User: The target is a DUF3597 family protein from an unclassified Pseudomonas, possibly just one domain of it.

Target sequence: MSIISSILEKLGFGTANASTPASPDASTAPTAGSASPSSGASSQPTPDQLSAEITKLKEGNPGLNPQSSIVDLLKALNLDSSMENRKKLAEEVGISSYEGTPEQNIALHKAVLNKATQG

Starting minibinder: SEVERMIRKLFPEEKDFKTVKSIVDKNPEAKRIIRYQLIKMVRAMEAGMPKGIYYVKVYAAIKKKIEYYEKKDPNSEVVKTLKEFLKAFMENS

The two are predicted to dock like this:
Amino acid sequence: MSIISSILEKLGFGTANASTPASPDASTAPTAGSASPSSGASSQPTPDQLSAEITKLKEGNPGLNPQSSIVDLLKALNLDSSMENRKKLAEEVGISSYEGTPEQNIALHKAVLNKATQG
Amino acid sequence: SEVERMIRKLFPEEKDFKTVKSIVDKNPEAKRIIRYQLIKMVRAMEAGMPKGIYYVKVYAAIKKKIEYYEKKDPNSEVVKTLKEFLKAFMENS
């Protein structure tokens, strides 16, 4: 599973993977509460949906800036924000020679958000 | 102190605060250079400038200072301290 997919799942946008419905035999102790509540969430957010979820993420993490910092975005999602993990993420979005400079982190942040909205 | 307060505002996580403070305290001339950038960062943050934008500006400014001092003495304590600061800086950008 890619780091991009992990970011999308943490933001509430699941992949549209029809081959793995997560409804095995569910524990059904409260019948009223477990009647098939799930409906298909979009696997690919629009830019507005993504922006709204990141704003909610900021509200839950007021000391972080996930809207403008890839390091803070990863931290707010409780994902590994280390240089090593960011190098892997850079490879996933096609950034070569990533060294973690602030300019490269801006590019990485943009590329991640663009990738997330393209599916 | 003023520098310490600015570092705490910009690097609120205890690990990051301790790291940056220890680097800044290593060399008085590097501390002066970094202090100027800390002032600019706090002002930018309080004015609502996106973190990435003022981080790019500060990175570029410190790089230019490193180049200046490297021409005089590439092994100077100022150069070493500024490079350490940039490494810590990149972990928070």
């Amino acid at each position: 599973m890619s780091i991009i997919s992990s970011i999308l799942e943490k933001l509430g946008f699941g992949t549209a993977n029809a081959s793995t419905p997560a409804s095995p035999d569910a524990s059904t102790a409260p019948t009223a509460g477990s009647a098939s509540p799930s409906s298909g969430a979009s696997s690919q957010p629009t830019p507005d949906q993504l922006s709204a979820e990141i704003t909610k993420l900021k509200e839950g993490n007021p000391g972080l800036n996930p809207q403008s910092s890839i390091v803070d975005l990863l931290k707010a999602l409780n994902l590994d924000s280390s240089m090593e993990n960011r190098k892997k993420l850079a490879e996933e979005v096609g950034i070569s020679s990533y060294e973690g400079t602030p300019e490269q982190n801006i590019a990485l942040h943009k590329a991640v958000l663009n990738k997330a909205t393209q599916g | 102190s003023e520098v310490e307060r600015m570092i705490r505002k910009l690097f609120p996580e205890e690990k990051d605060f301790k790291t940056v403070k220890s680097i800044v305290d290593k060399n008085p001339e590097a501390k002066r250079i970094i202090r100027y950038q800390l002032i600019k960062m706090v002002r930018a943050m309080e004015a609502g400038m996106p973190k990435g934008i003022y981080y790019v500006k500060v990175y570029a400014a410190i790089k230019k200072k490193i180049e200046y001092y490297e021409k005089k003495d590439p092994n100077s304590e100022v150069v070493k301290t500024l490079k350490e600061f940039l490494k810590a800086f990149m972990e928070n950008s």

Advisor: All structures and binding changes here are computed predictions, not measurements.

User: What does Met90Ser do in the binder?

Advisor: It is predicted to improve binding and becomes the current lead. Met90, in helix 5, rests against the target's Gly100 and Thr101, while the smaller serine only grazes that area. Binder Tyr55 also loses contact with target Pro102, so the contacts don't explain the gain.

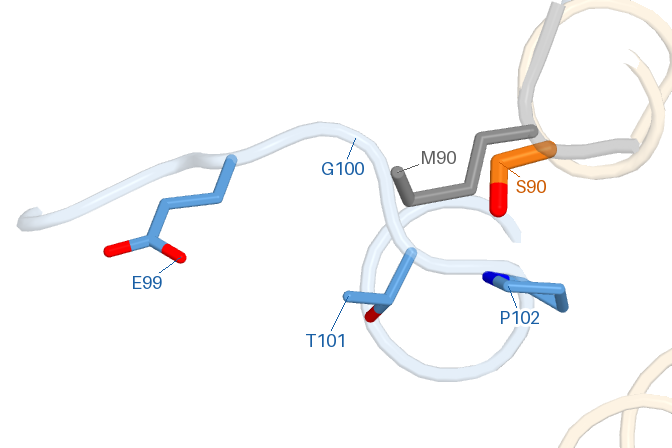
Met90Ser near target Gly100, Thr101 and Pro102, with the old side chain gray, the new one orange and target residues blue. Dashes in these pictures mark polar contacts in a single prediction; the text follows the consensus of the predictions, so the two can differ.

User: And Glu91Gln with Ser93Tyr?

Advisor: The pair ranks far lower. In the lead, Glu91 forms a salt bridge with target Arg86, and the terminal Ser93 hydrogen-bonds to target Ser69 and Asn105. The variant has no reliable placement. Lost charge or added bulk could be responsible.

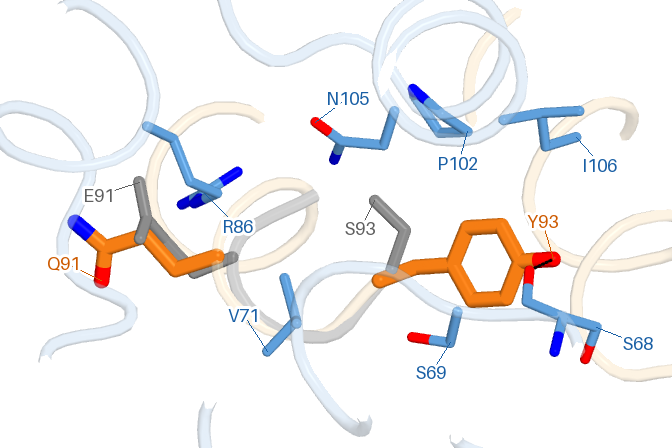
Glu91Gln and Ser93Tyr with target Ser69, Arg86 and Asn105.

User: What about Phe89Leu?

Advisor: It ranks far higher and is carried forward. This helix 5 position goes from packing against target Pro102 to brushing it, while binder Ser90 gains a hydrogen bond to the target's Gly100 backbone. A smaller hydrophobic side chain may let the helix settle better.

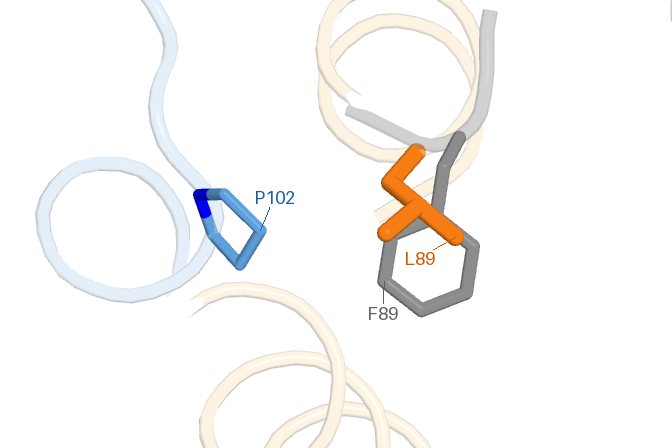
Phe89Leu beside target Pro102.

User: How does Glu13Asp fare?

Advisor: It is predicted to be neutral, so the lead stays. Glu13 reaches from a loop to form a salt bridge with target Lys75, whereas the shorter aspartate makes no lasting contact. That bridge appears dispensable.

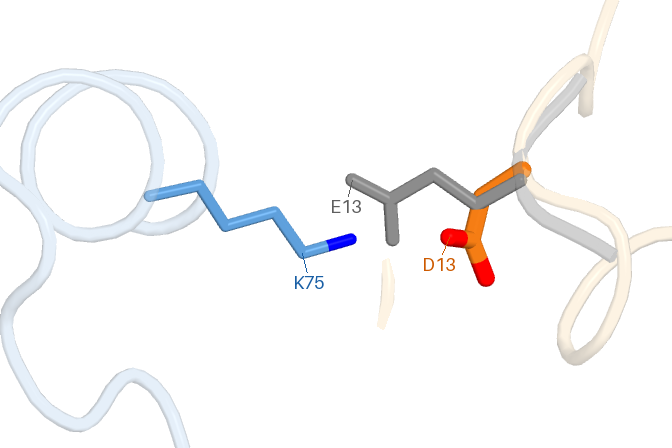
Glu13Asp near target Lys75.

User: What happens with Gly52Tyr?

Advisor: It is predicted to impair binding severely. Gly52, in helix 4, lightly touches target Ser68 and Ile106. Tyrosine packs against Ile106, but binder Lys51 loses target Asn65, and Glu13 loses Lys75. The ring probably wedges the surfaces apart.

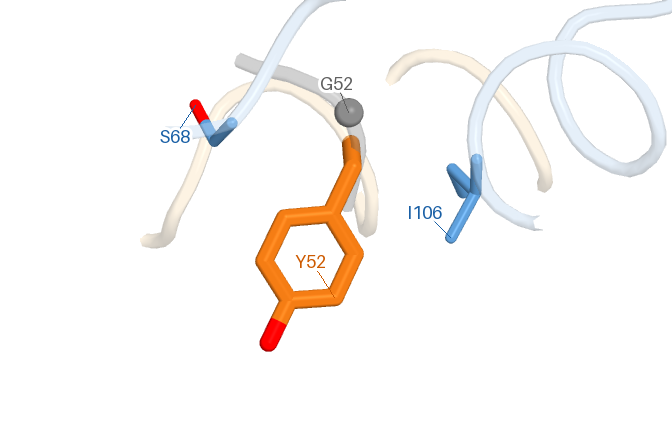
Gly52Tyr with target Ser68 and Ile106.

User: And Gly52Ser?

Advisor: It ranks worse than the lead, though less drastically. Serine presses against target Ser68 and Ile106, and binder Asn92 gains a hydrogen bond to target Lys75, but Lys51 loses its backbone hydrogen bond to Ser68. Even a small side chain seems to crowd this spot.

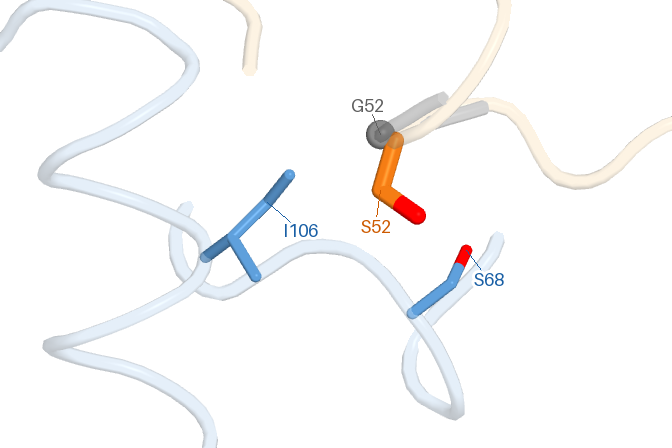
Gly52Ser with target Ser68 and Ile106.

User: What does Tyr59Leu do?

Advisor: The mutation is predicted to be strongly deleterious. Tyr59, in helix 4, lies against target Thr101 and Pro102, and with leucine the docking becomes uncertain. Aromatic rings stack well on proline, and leucine may be a poor substitute for that flat surface.

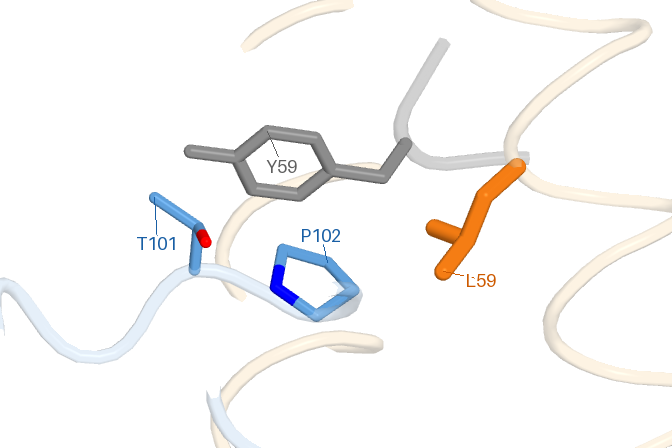
Tyr59Leu beside target Thr101 and Pro102.

User: The next step is Lys51Met.

Advisor: It ranks much lower. From helix 4, Lys51 forms a salt bridge with target Asp72, packs against Asn65 and makes a backbone hydrogen bond to Ser68. Uncharged methionine holds none of these, suggesting that lysine anchors this region. Binder Val56 also loses target Ile106, and Glu13 loses its packing on Lys75.

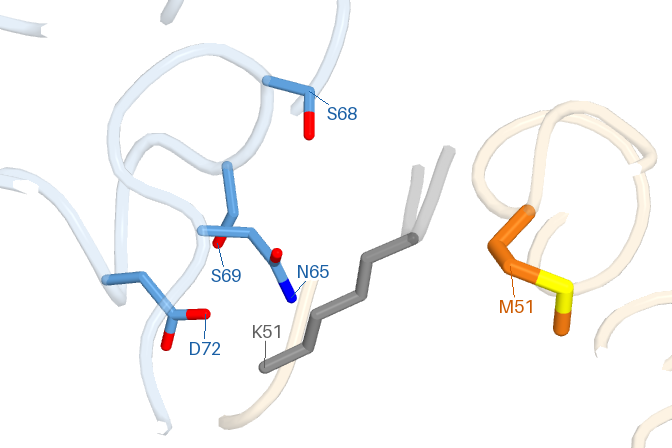
Lys51Met with target Asn65, Ser68 and Asp72.

User: How about Glu13Ile with Ser93Ala?

Advisor: Together they rank far worse. Ile13 trades the salt bridge with target Lys75 for packing on Leu64. Ala93 keeps the backbone bond to target Ser69 but has no hydroxyl to offer Asn105. Despite new contacts from binder Pro12 and Asn92, Lys51 loses its bond to Ser68 and Val56 leaves Ile106. Neither mutation can be singled out.

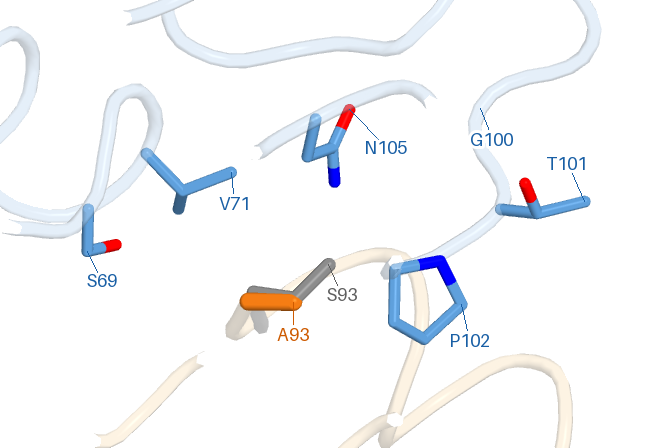
Ser93Ala with target Ser69, Pro102 and Asn105.

User: And Glu13Lys with Glu91Tyr?

Advisor: A large loss of binding is predicted. The salt bridges to target Lys75 and Arg86 give way to packing, with Lys13 on target Leu64 and Tyr91 on Met83. Removing two acids and adding a base may suit those positive target residues poorly, though the effects can't be separated.

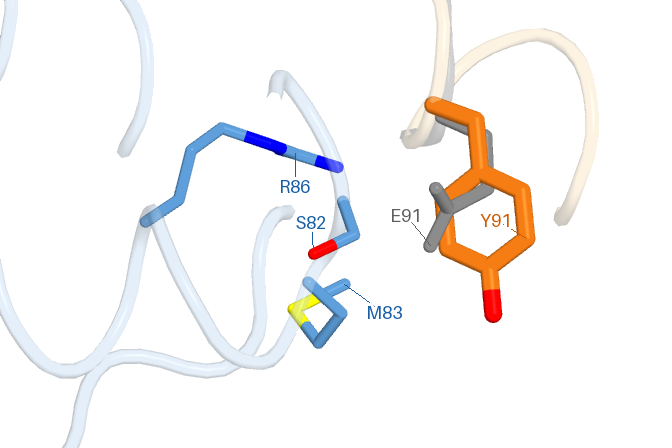
Glu91Tyr with target Met83 and Arg86.

User: What about Tyr55Phe with Ser90Met?

Advisor: This ranks higher and becomes the current lead. In helix 4, Tyr55 is by now packed against target Pro102 again, and phenylalanine only skims it. The restored Met90 replaces serine's hydrogen bond to target Gly100 with packing, keeps a backbone bond to Asn105 and adds one to Arg86. Either mutation could supply the gain, and methionine may fit differently now that Leu89 is its neighbor.

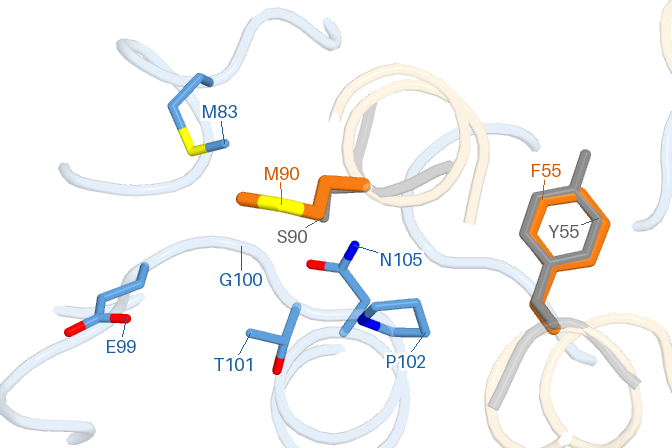
Tyr55Phe and Ser90Met with target Gly100, Pro102 and Asn105.

User: What does Lys9Arg do?

Advisor: It ranks about level with the lead, which stays. This helix 1 position keeps its charge and has no persistent target contact either way.

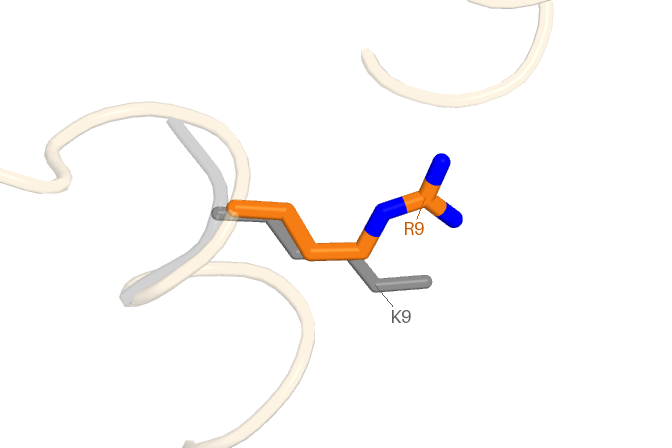
Lys9Arg, with no target residue close enough to draw.

User: And Lys51Arg?

Advisor: It is predicted to impair binding sharply. Arginine keeps the salt bridge with target Asp72 and hydrogen-bonds to Ser69, but gives up the Asn65 packing and the backbone bond to Ser68. Binder Met90 gains target Thr101, while Val56 loses Ile106 and Glu13 its packing on Lys75. Taken with Lys51Met, this suggests the site needs lysine's shape as well as its charge.

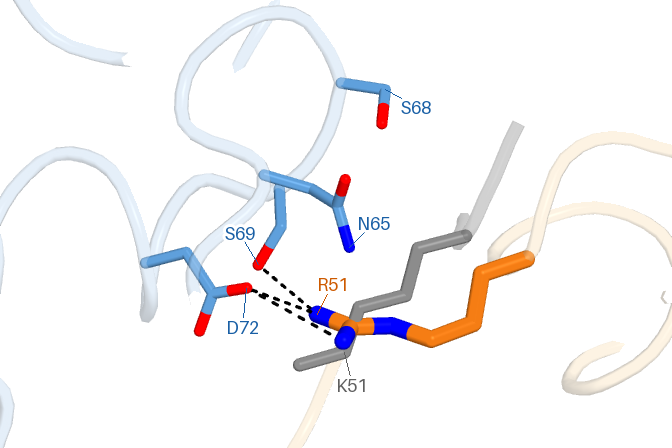
Lys51Arg with target Asn65, Ser68, Ser69 and Asp72.

User: How does Gly52Tyr do alongside Val56Ile?

Advisor: The combination ranks far lower. In the lead, Gly52 skims target Ser68 and Ile106, and Val56, a turn along helix 4, packs against Pro102, Glu103 and Ile106. The variant yields no trustworthy arrangement. Gly52Tyr alone already ranks far lower, so this says little about isoleucine.

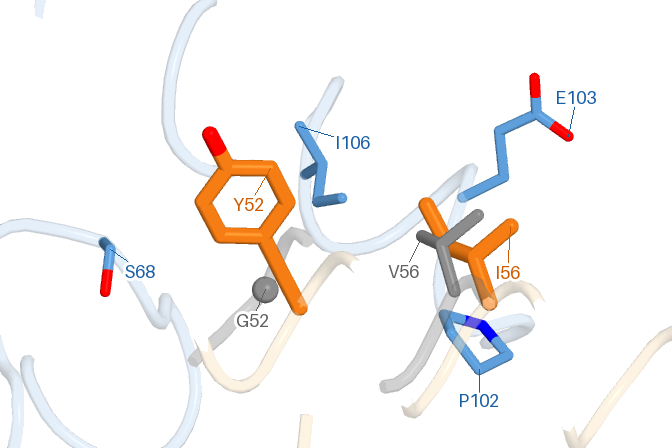
Gly52Tyr and Val56Ile with target Ser68, Pro102 and Ile106.

User: What about Leu89Lys with Glu91Asp?

Advisor: They are predicted to be highly deleterious. In the lead, Leu89 brushes target Pro102, and Glu91 now only grazes Val71 and Arg86. The variant can't be placed with confidence. A charge at a hydrophobic position may disturb helix 5, but the shorter acid could also contribute.

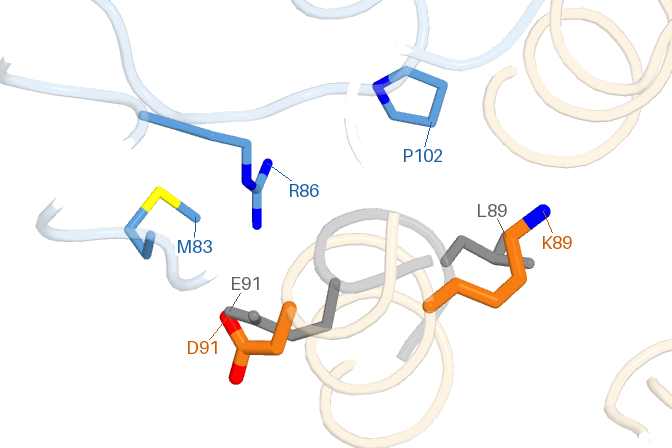
Leu89Lys and Glu91Asp, laid onto the earlier design's pose, with target Arg86 and Pro102.

User: And Pro12Arg with Ser93Val?

Advisor: This step ranks much worse. Arg12 packs against target Gly63, which the loop proline hardly reaches. Val93 keeps target Ser69 and Pro102 and adds a backbone bond to Ile70, but loses the hydrogen bond to Asn105. Binder Met90 also picks up target Thr101. The missing hydroxyl or a loop loosened without proline might outweigh the added contacts.

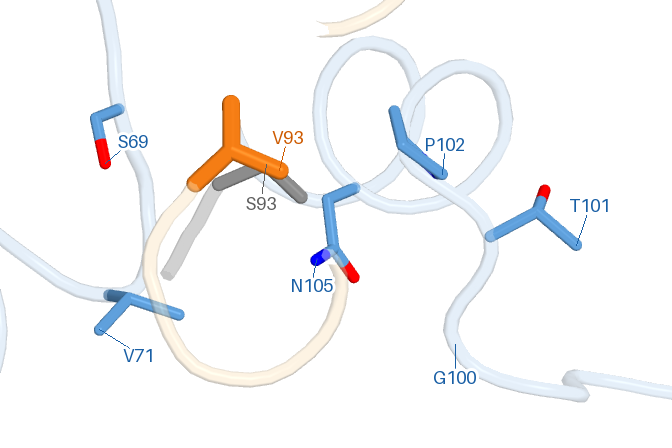
Ser93Val with target Ser69, Pro102 and Asn105.

User: What does Ser76Gly do?

Advisor: It is predicted to be neutral and isn't kept. Neither residue engages the target steadily from this binder loop.

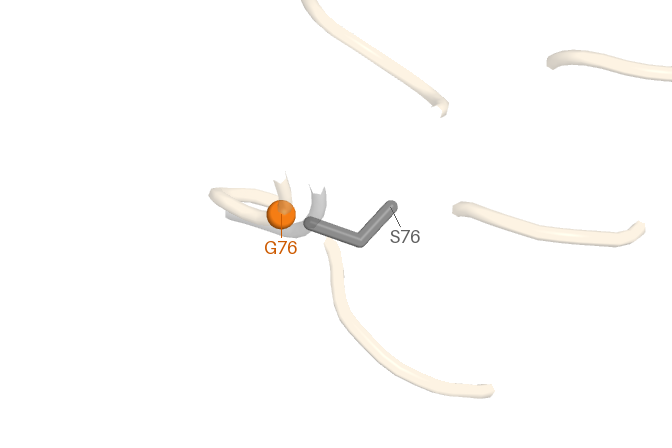
Ser76Gly, with no target residue within drawing range.

User: And Lys64Arg?

Advisor: The ranking is essentially unchanged, and so is the lead. This helix 4 position stays positive and makes no stable target contact before or after.

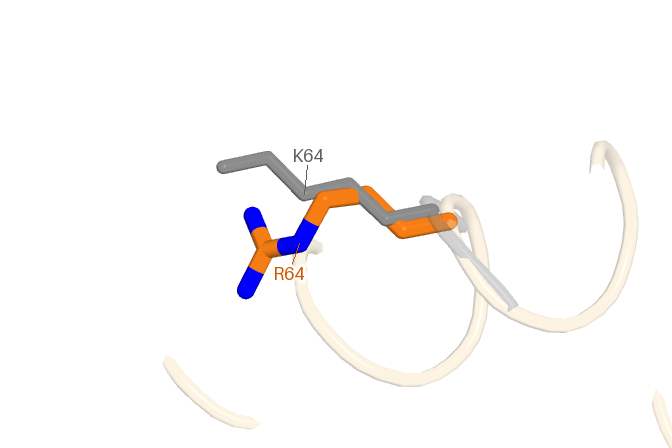
Lys64Arg, with no target residue near enough to show.

User: Which design is best overall?

Advisor: The lead from the Tyr55Phe and Ser90Met step, which ranks far higher than the start and has a confidently predicted interface. With Met90 restored, it differs only by Tyr55Phe and Phe89Leu.

Final sequence: SEVERMIRKLFPEEKDFKTVKSIVDKNPEAKRIIRYQLIKMVRAMEAGMPKGIYFVKVYAAIKKKIEYYEKKDPNSEVVKTLKEFLKALMENS

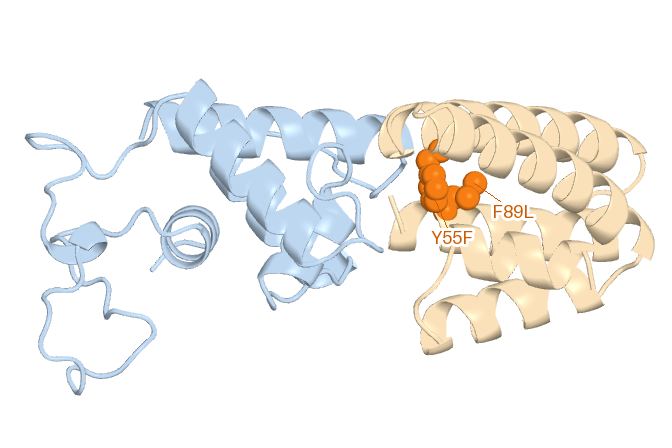
The final complex, with the target pale blue, the binder pale orange and the side chains that differ from the start as orange spheres.

User: What does this target want from a binder?

Advisor: The predictions favor a close fit along binder helix 4. That means lysine at 51 against target Asp72, Asn65 and Ser68, glycine at 52, and an aromatic Tyr59 on Thr101 and Pro102. Val56 supplies hydrophobic packing on Pro102 and Ile106, though it is never changed alone.

In helix 5, they favor leucine over phenylalanine at 89, while Met90, in a design that also has Phe55, packs on target Gly100. The small, polar Ser93 bonds to target Ser69 and Asn105. Every replacement of Ser93 or Glu91 ranks far lower, but always with a second mutation, so keeping them is a precaution. Binder Glu13 and Asp16 pair with target Lys75, although the Glu13 bridge seems optional.

The predictions argue against adding bulk at 52, replacing Lys51 even with arginine, or swapping the ring at 59 for leucine. Extra contacts are no guarantee of a better rank, and the mild changes away from the interface make no appreciable difference.